Sequence changes in a minibinder against a Clostridiaceae DUF3783 protein

The target was a DUF3783 domain-containing protein from Clostridiaceae, possibly just one domain of it. Its site combined helical surfaces, a strand available for backbone pairing, and the C-terminal tail. The binder was an 89-residue design with three helices and a long final loop. All structures and effects here came from computational prediction, and none was checked by experiment.

Target sequence: MNNNKVMLIYGFHIGEIAKLDKLIEAKEIPGYKKISSEMSKMKISSILEGYKFEIYNGNLPKEKLVVFNNFNDVEINVAIKCLKEISKGIIMAVVTPTSIDWTFEYLLEHLIEERQWYKDNNPTK

Starting binder sequence: MKTAGELVAEAESLLNQLKDLWKENFGYISTESKEKFEQLKRVLAKVERELGKENPVTREIRERYDGWKAYFDRAARGPLVKIGNNEDD

Folding the sequences together gives this model.
């Protein structure tokens, strides 16, 4: 079980990362680790533990993804606000006991499929 | 002891709080949201006992509760916090 507070980020441009760095410092939110399509076959657990990443021919969807590890509710709320200032269309998730053993590519594809369900099933309506 | 009217008001307040928390958290299900949902479950059971399940007020509250239950059940089984952000606001 990985208890470090870090968010995994994917698909952000260098200018967006520069904005994120400023917001992290200003709002004192936990930091991030960049992940890339070359890490597509790595398990989330391996990425979080900092194992040397394995290079794969990563043909992943062009999405922006943030996955929070061990953030509390306040940290997640602040981070979401910061991320919304940086870009639109960001897929956001938390690491769970279920997802920590998934590969990065499986997680991303799963979240893309879940995106439509949550869009269609707004509980406030 | 609470009256049926007080139980209904409590259920309505919890439903409003869930809606507010959902909006405030951009669809992320916080610990507080989970606690309010469990409270709503308990209050709805009391409303059903006091007014009966077929009472129109009970059925309305249950329908809204069922919407939240579907959302919480799905989110509890997966890694998802929220899909999308600024475009859905």
């Amino acid at each position: 079980m990985n208890n470090n507070k870090v968010m995994l980020i994917y698909g952000f441009h260098i200018g967006e990362i520069a904005k994120l760095d400023k917001l992290i410092e200003a709002k004192e939110i936990p930091g991030y680790k960049k992940i890339s399509s070359e890490m597509s076959k790595m398990k989330i657990s391996s990425i979080l533990e900092g194992y040397k990443f394995e290079i794969y021919n990563g043909n992943l969807p062009k999405e922006k993804l943030v996955v929070f590890n061990n953030f509390n509710d306040v940290e997640i709320n602040v981070a979401i606000k910061c991320l919304k200032e940086i870009s639109k269309g960001i897929i956001m998730a938390v690491v769970t006991p279920t997802s920590i053993d998934w590969t990065f590519e499986y997680l991303l594809e799963h979240l893309i499929e879940e995106r439509q369900w949550y869009k269609d099933n707004n509980p406030t309506k | 002891m609470k009256t049926a009217g007080e139980l209904v008001a409590e259920a309505e307040s919890l439903l409003n709080q869930l809606k507010d928390l959902w909006k405030e958290n951009f669809g992320y299900i916080s610990t507080e949201s989970k606690e309010k949902f469990e409270q709503l479950k308990r209050v709805l059971a009391k409303v059903e006992r006091e007014l009966g399940k077929e009472n129109p007020v009970t059925r309305e509250i249950r329908e809204r509760y069922d919407g939240w239950k579907a959302y919480f059940d799905r989110a509890a089984r997966g890694p998802l916090v929220k899909i999308g952000n600024n475009e859905d606001d």

At the start, binder F26, Y28, S30 and T31 lay along the target helix carrying D73, I80 and K84. Binder W22 and W68 met the target's tail, while binder Y71 and R74 faced the helix just before it. The binder's final loop ran beside target residues I90 to V94. Each step was made on the current lead, meaning the best design so far, and compared with it.

1. L to R at position 80 sent computed binding down. In the binder's final loop, the leucine had rested against target L111, whereas the arginine variant could not be placed reliably. Putting a charge against a hydrophobic patch was a plausible cause, though there were no dependable new contacts to check. The starting design remained the lead.

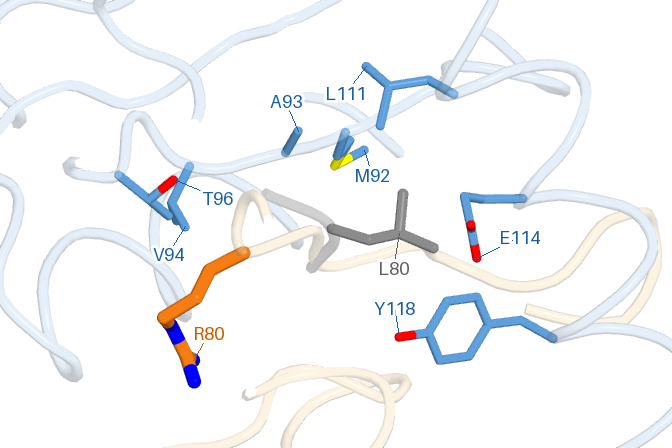
L to R at position 80, overlaid on the earlier pose, with the old side chain gray, the new one orange, and target residues including V94, L111 and E114 blue. Here and below, any dashes link polar atoms that lie close in one sampled model; only those that persist from model to model count as bonds in the text.

2. P to E at position 79 left predicted binding about the same. This loop proline had nestled among target S99, W102, L107 and H110. Glutamate only grazed target W102, H110 and E114, and binder W22 lost touch with target N122. The proline's packing was apparently dispensable, but the change was not kept.

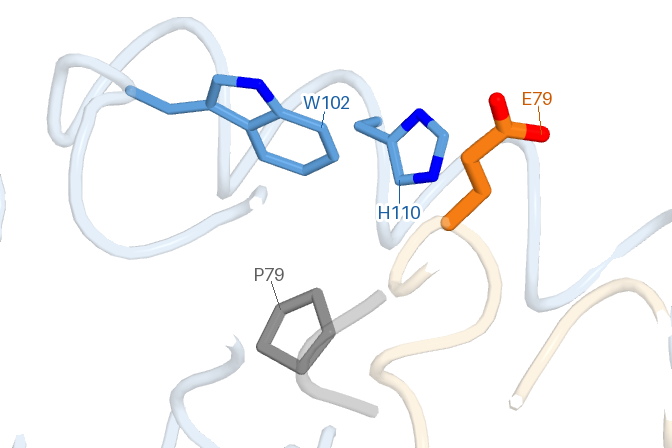
P to E at position 79 near target W102 and H110, with the old binder overlaid on the new pose.

3. E to Q at position 24, together with F to H at position 26, brought a predicted loss. Binder E24, in the first helix, had made a backbone hydrogen bond to target N77, and F26, in the following loop, had lain against target I80, K81 and K84. The variant had no trustworthy pose and was dropped. Histidine may have been too polar to replace the phenyl ring, but neither change was tested alone.

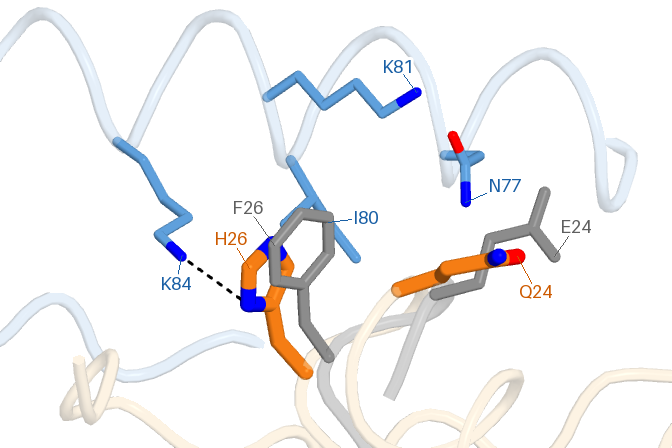
E to Q at position 24 and F to H at position 26, with target N77, I80, K81 and K84.

4. W to F at position 68 made little difference to computed binding. From the third helix, tryptophan had covered target P123 and T124, while phenylalanine reached only P123. A smaller aromatic ring seemed sufficient, perhaps because aromatic faces pack well against proline. The lead kept its tryptophan.

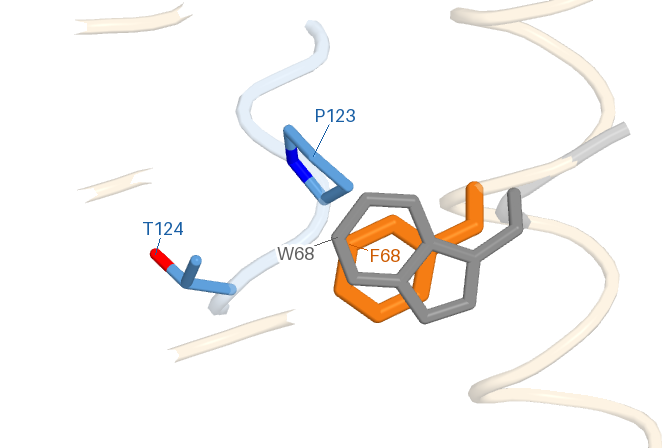
W to F at position 68 beside target P123 and T124.

5. With N to L at position 85, predicted binding held level. The loop asparagine had brushed target K84, K88, G89 and I90, whereas leucine settled against target Y118 on a different part of the site. That new hydrophobic contact brought no net benefit, and the change was set aside.

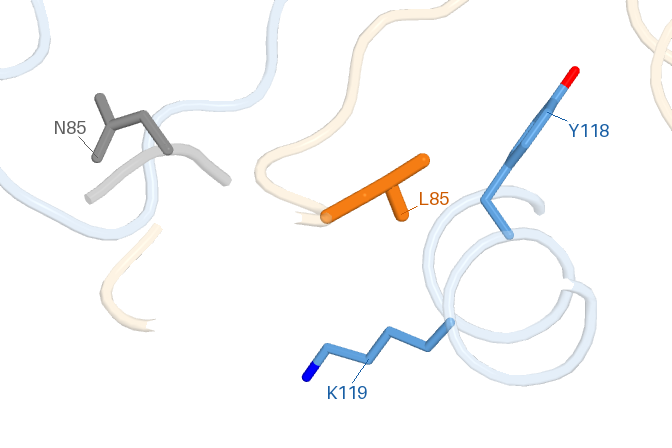
N to L at position 85 near target Y118 and K119, with the old binder overlaid on the new pose.

6. E to D at position 87 was neutral in the prediction. Near the end of the binder's final loop, glutamate had no consistent partner, and aspartate formed a salt bridge with target K84. Exposed charge pairs often gain little over contact with water, which may have applied here. The lead stayed as it was.

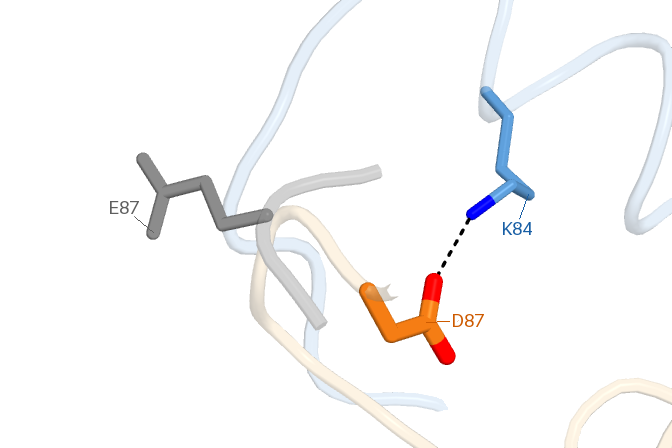
E to D at position 87 beside target K84, with the old binder overlaid on the new pose.

7. P to K at position 79 produced no clear shift in computed binding. In place of proline's contacts with target S99, W102, L107 and H110, lysine hydrogen-bonded to H110 and lay along H110, L111 and E114. Binder A70 also reached target W117, and binder D88 paired with target K84. The change was not kept, but with step 2 it suggested that this position tolerated either charge.

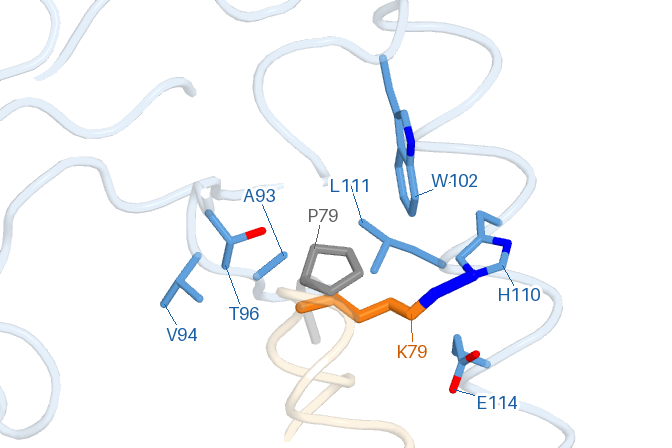
P to K at position 79 among target residues including W102, H110, L111 and E114.

8. R to P at position 74 was predicted to weaken binding severely. The arginine, in the third helix, had formed a salt bridge with target E114 and leaned on target W117. No reliable pose emerged for the variant, which was discarded. Proline removed both the charge and the long side chain, and it also tends to disrupt helices, so lost contacts and a distorted backbone were both possible causes.

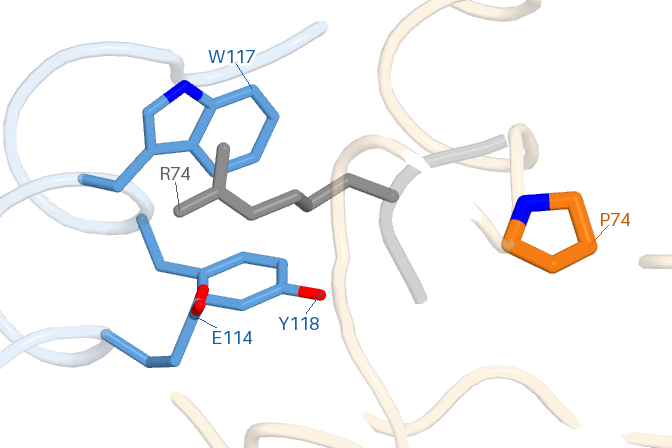
R to P at position 74, overlaid on the earlier pose, with target E114, W117 and Y118.

9. Y to V at position 71, combined with G to Y at position 84, gave a predicted gain. In the third helix, binder Y71 had touched target Y118 and P123, and valine touched W117 and P123. In the final loop, glycine's backbone hydrogen bond with target I90 gave way to tyrosine packing against target K119. Binder W22 also traded target N122 for Y118. The smaller valine may have made room around Y118 while the new tyrosine added surface, but the credit could not be divided. Both changes entered the current lead.

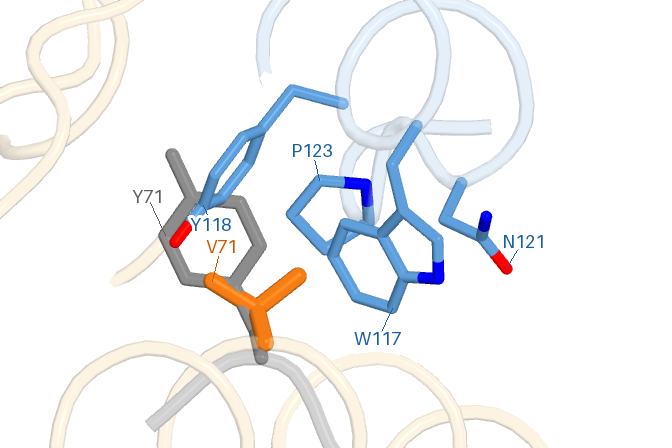
Y to V at position 71 with target W117, Y118, N121 and P123.

10. E to D at position 87, repeated on the new lead, left computed binding essentially unmoved. This time glutamate had held the salt bridge with target K84, and aspartate merely skimmed target K88 and G89. Binder V81 gained contact with target L111, while binder K82 lost target Y118. Since neither making nor breaking the bridge had mattered, it probably contributed little. Glutamate stayed.

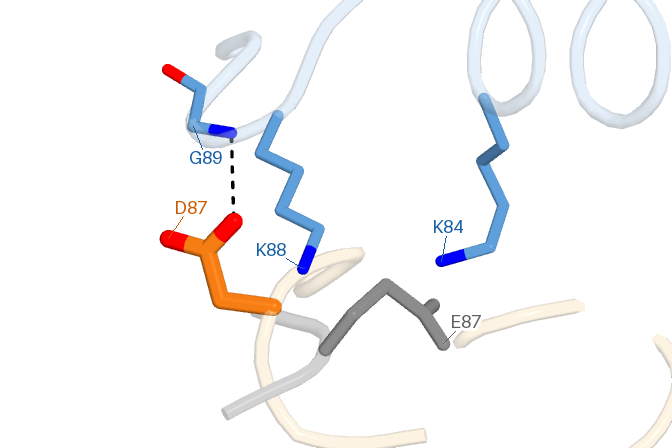
E to D at position 87 with target K84, K88 and G89.

11. A to N at position 70 yielded neither a predicted gain nor a loss. Both residues sat against target W117 from the third helix, and asparagine added a hydrogen bond to target N121. Binder P79 picked up target H110, and binder K82 exchanged its packing on target Y118 for a backbone bond with target M92. The new bonds may only have offset what was given up, and the change was not adopted.

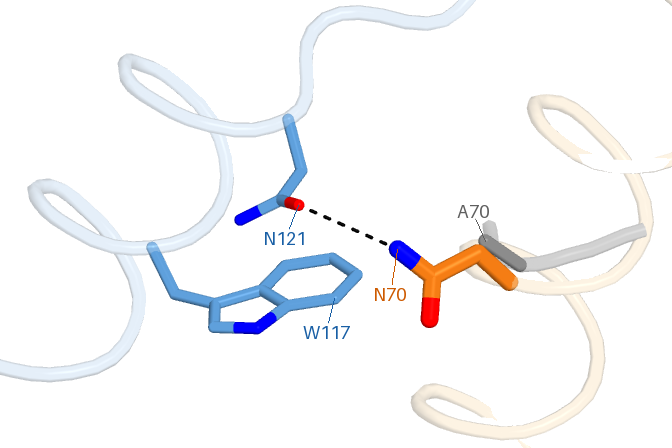
A to N at position 70 beside target W117 and N121.

12. After K to F at position 82, computed binding went up. The loop lysine had lain against target E114 and Y118, and phenylalanine kept both while also reaching target L111. An uncharged ring probably suited the surface formed by that leucine and tyrosine better than a flexible, charged chain did. This variant became the current lead.

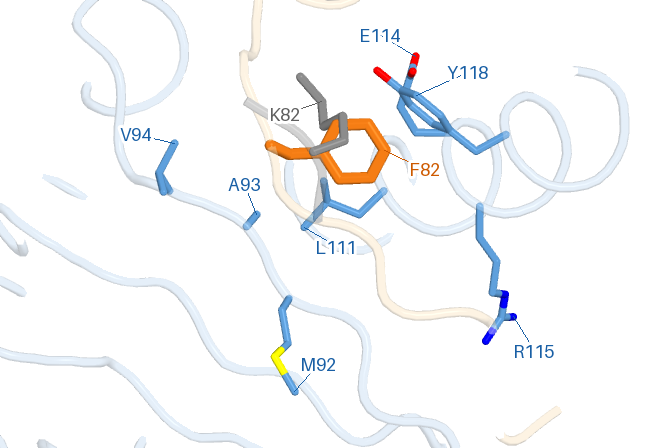
K to F at position 82 among target residues including L111, E114, R115 and Y118.

13. N to Q at position 25 was predicted to strengthen binding. In the first helix, asparagine had hydrogen-bonded to target N77, while the longer glutamine simply rested against it. The backbone hydrogen bond from binder E24 to that same residue disappeared too. The contacts did not explain the improvement, but the change was carried forward.

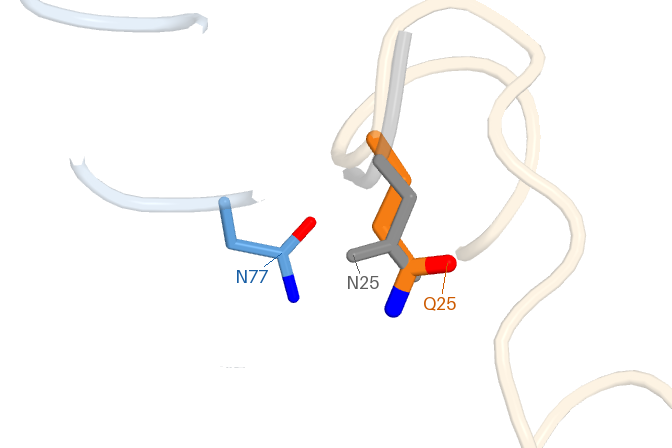
N to Q at position 25 beside target N77.

14. W to Q at position 68 caused a large predicted loss. Tryptophan's packing on target P123 and T124 shrank to a glancing contact with P123. New contacts from binder K23 to target T124 and from binder N85 to target K84 did not compensate. Given that phenylalanine had been tolerated in step 4, the target's tail appeared to need a broad hydrophobic or aromatic face here. The lead retained tryptophan.

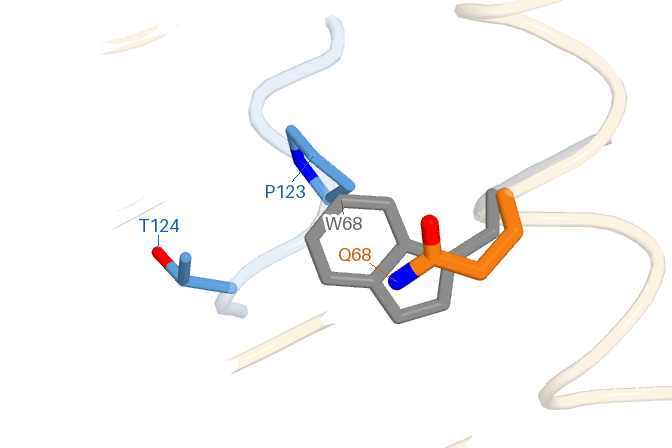
W to Q at position 68 beside target P123 and T124.

15. S to V at position 30 drove computed binding sharply down. This serine, in the loop just before the second helix, had only lightly touched target D73, and valine made no lasting target contact. Binder T31 lost a hydrogen bond to D73, binder V71 lost target W117, and binder P79 lost a backbone bond to target S99. Serine often caps the start of a helix, so it may have held its neighbours in position in a way valine could not. The change was rejected.

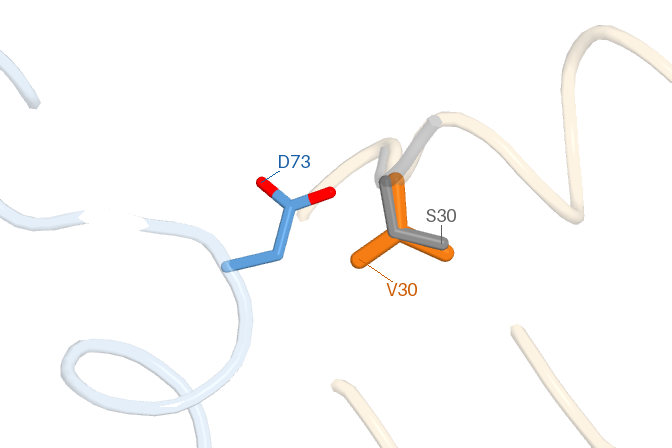
S to V at position 30 near target D73.

16. N to V at position 85 lowered predicted binding. In the current lead, the loop asparagine had hydrogen-bonded to target K84, and valine instead packed against target K84 and M92. Leucine had been neutral here in step 5, so hydrophobicity alone was an unlikely cause. Valine's branching next to the backbone, or the loss of a hydrogen bond absent from the starting design, could have accounted for the difference. Asparagine stayed.

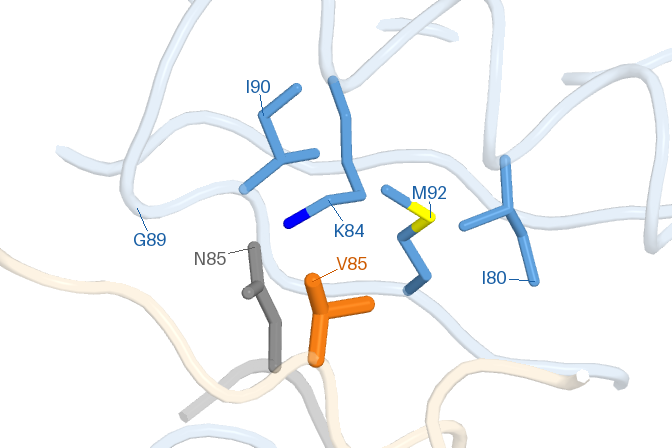
N to V at position 85 with target I80, K84, G89, I90 and M92.

17. V to R at position 81 resulted in a predicted gain. Both loop residues paired backbone to backbone with target V94 and packed against it, so the local contacts offered no explanation. Elsewhere, binder L80 gained target E114 and binder N85 hydrogen-bonded to the backbone of target I90, while binder P79 lost its bond to target S99 and binder F82 lost target L111. The loop may have settled more favorably as a whole. Arginine joined the current lead.

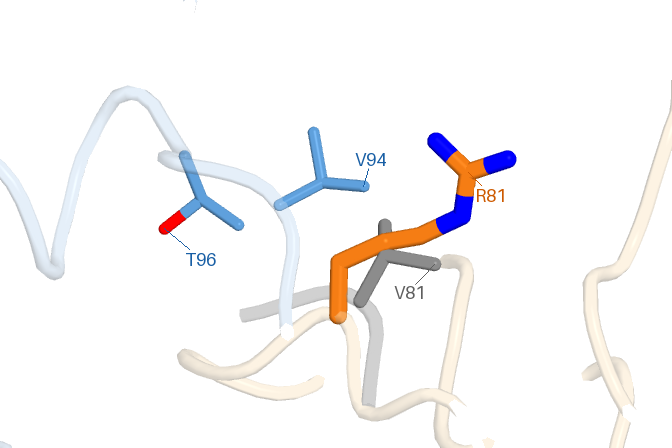
V to R at position 81 beside target V94 and T96.

18. A to S at position 70 was predicted to weaken binding. Alanine had sat against target W117 from the third helix, and serine hardly reached it. Added contacts from binder R74, P79 and F82 to target Y118, S99 and L111, respectively, did not rescue the variant, and it was dropped. Asparagine had kept the W117 contact and been tolerated in step 11, so lost packing seemed a likelier cause than polarity itself.

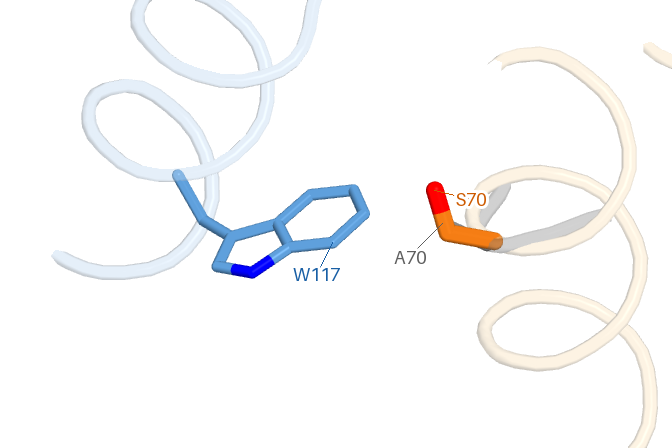
A to S at position 70 beside target W117.

The best design was the lead from step 17, with a confidently modelled interface and far better predicted binding than the start. It carried N to Q at position 25, Y to V at position 71, V to R at position 81, K to F at position 82 and G to Y at position 84.

Final binder sequence: MKTAGELVAEAESLLNQLKDLWKEQFGYISTESKEKFEQLKRVLAKVERELGKENPVTREIRERYDGWKAVFDRAARGPLRFIYNNEDD

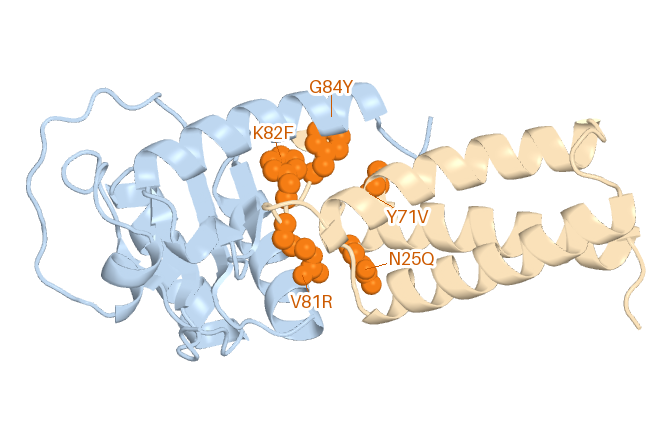
The whole final complex, with the target pale blue, the binder pale orange and the side chains that differ from the start as orange spheres.

Around the target's last helix and tail, the predictions favored mostly nonpolar packing. Binder W22 and an aromatic residue at position 68 covered target P123, while binder A70 and V71 fitted against target W117 and binder R74 supplied a positive charge for target E114. Valine at 71 was favored together with tyrosine at 84, which ended up against target Y118 and K119. On the other side of the site, the best design kept binder F26 and Y28 on the target helix, with the small hydroxyl-bearing S30 and T31 beside target D73. Glutamine was preferred at binder position 25 for reasons the contacts left open.

In the binder's final loop, the predictions favored leucine at 80 near target L111, phenylalanine at 82 against target Y118, arginine at 81 and the retention of asparagine at 85. Binder R81 and I83 paired through their backbones with target V94 and M92, although position 83 was never varied. Binder positions 79 and 87 tolerated the changes tried. The changes most clearly to avoid were proline at 74, glutamine at 68 and valine at 30, followed by arginine at 80, serine at 70, valine at 85, and glutamine at 24 combined with histidine at 26. An extra hydrogen bond or salt bridge at the edge of the site was not enough by itself to raise computed binding.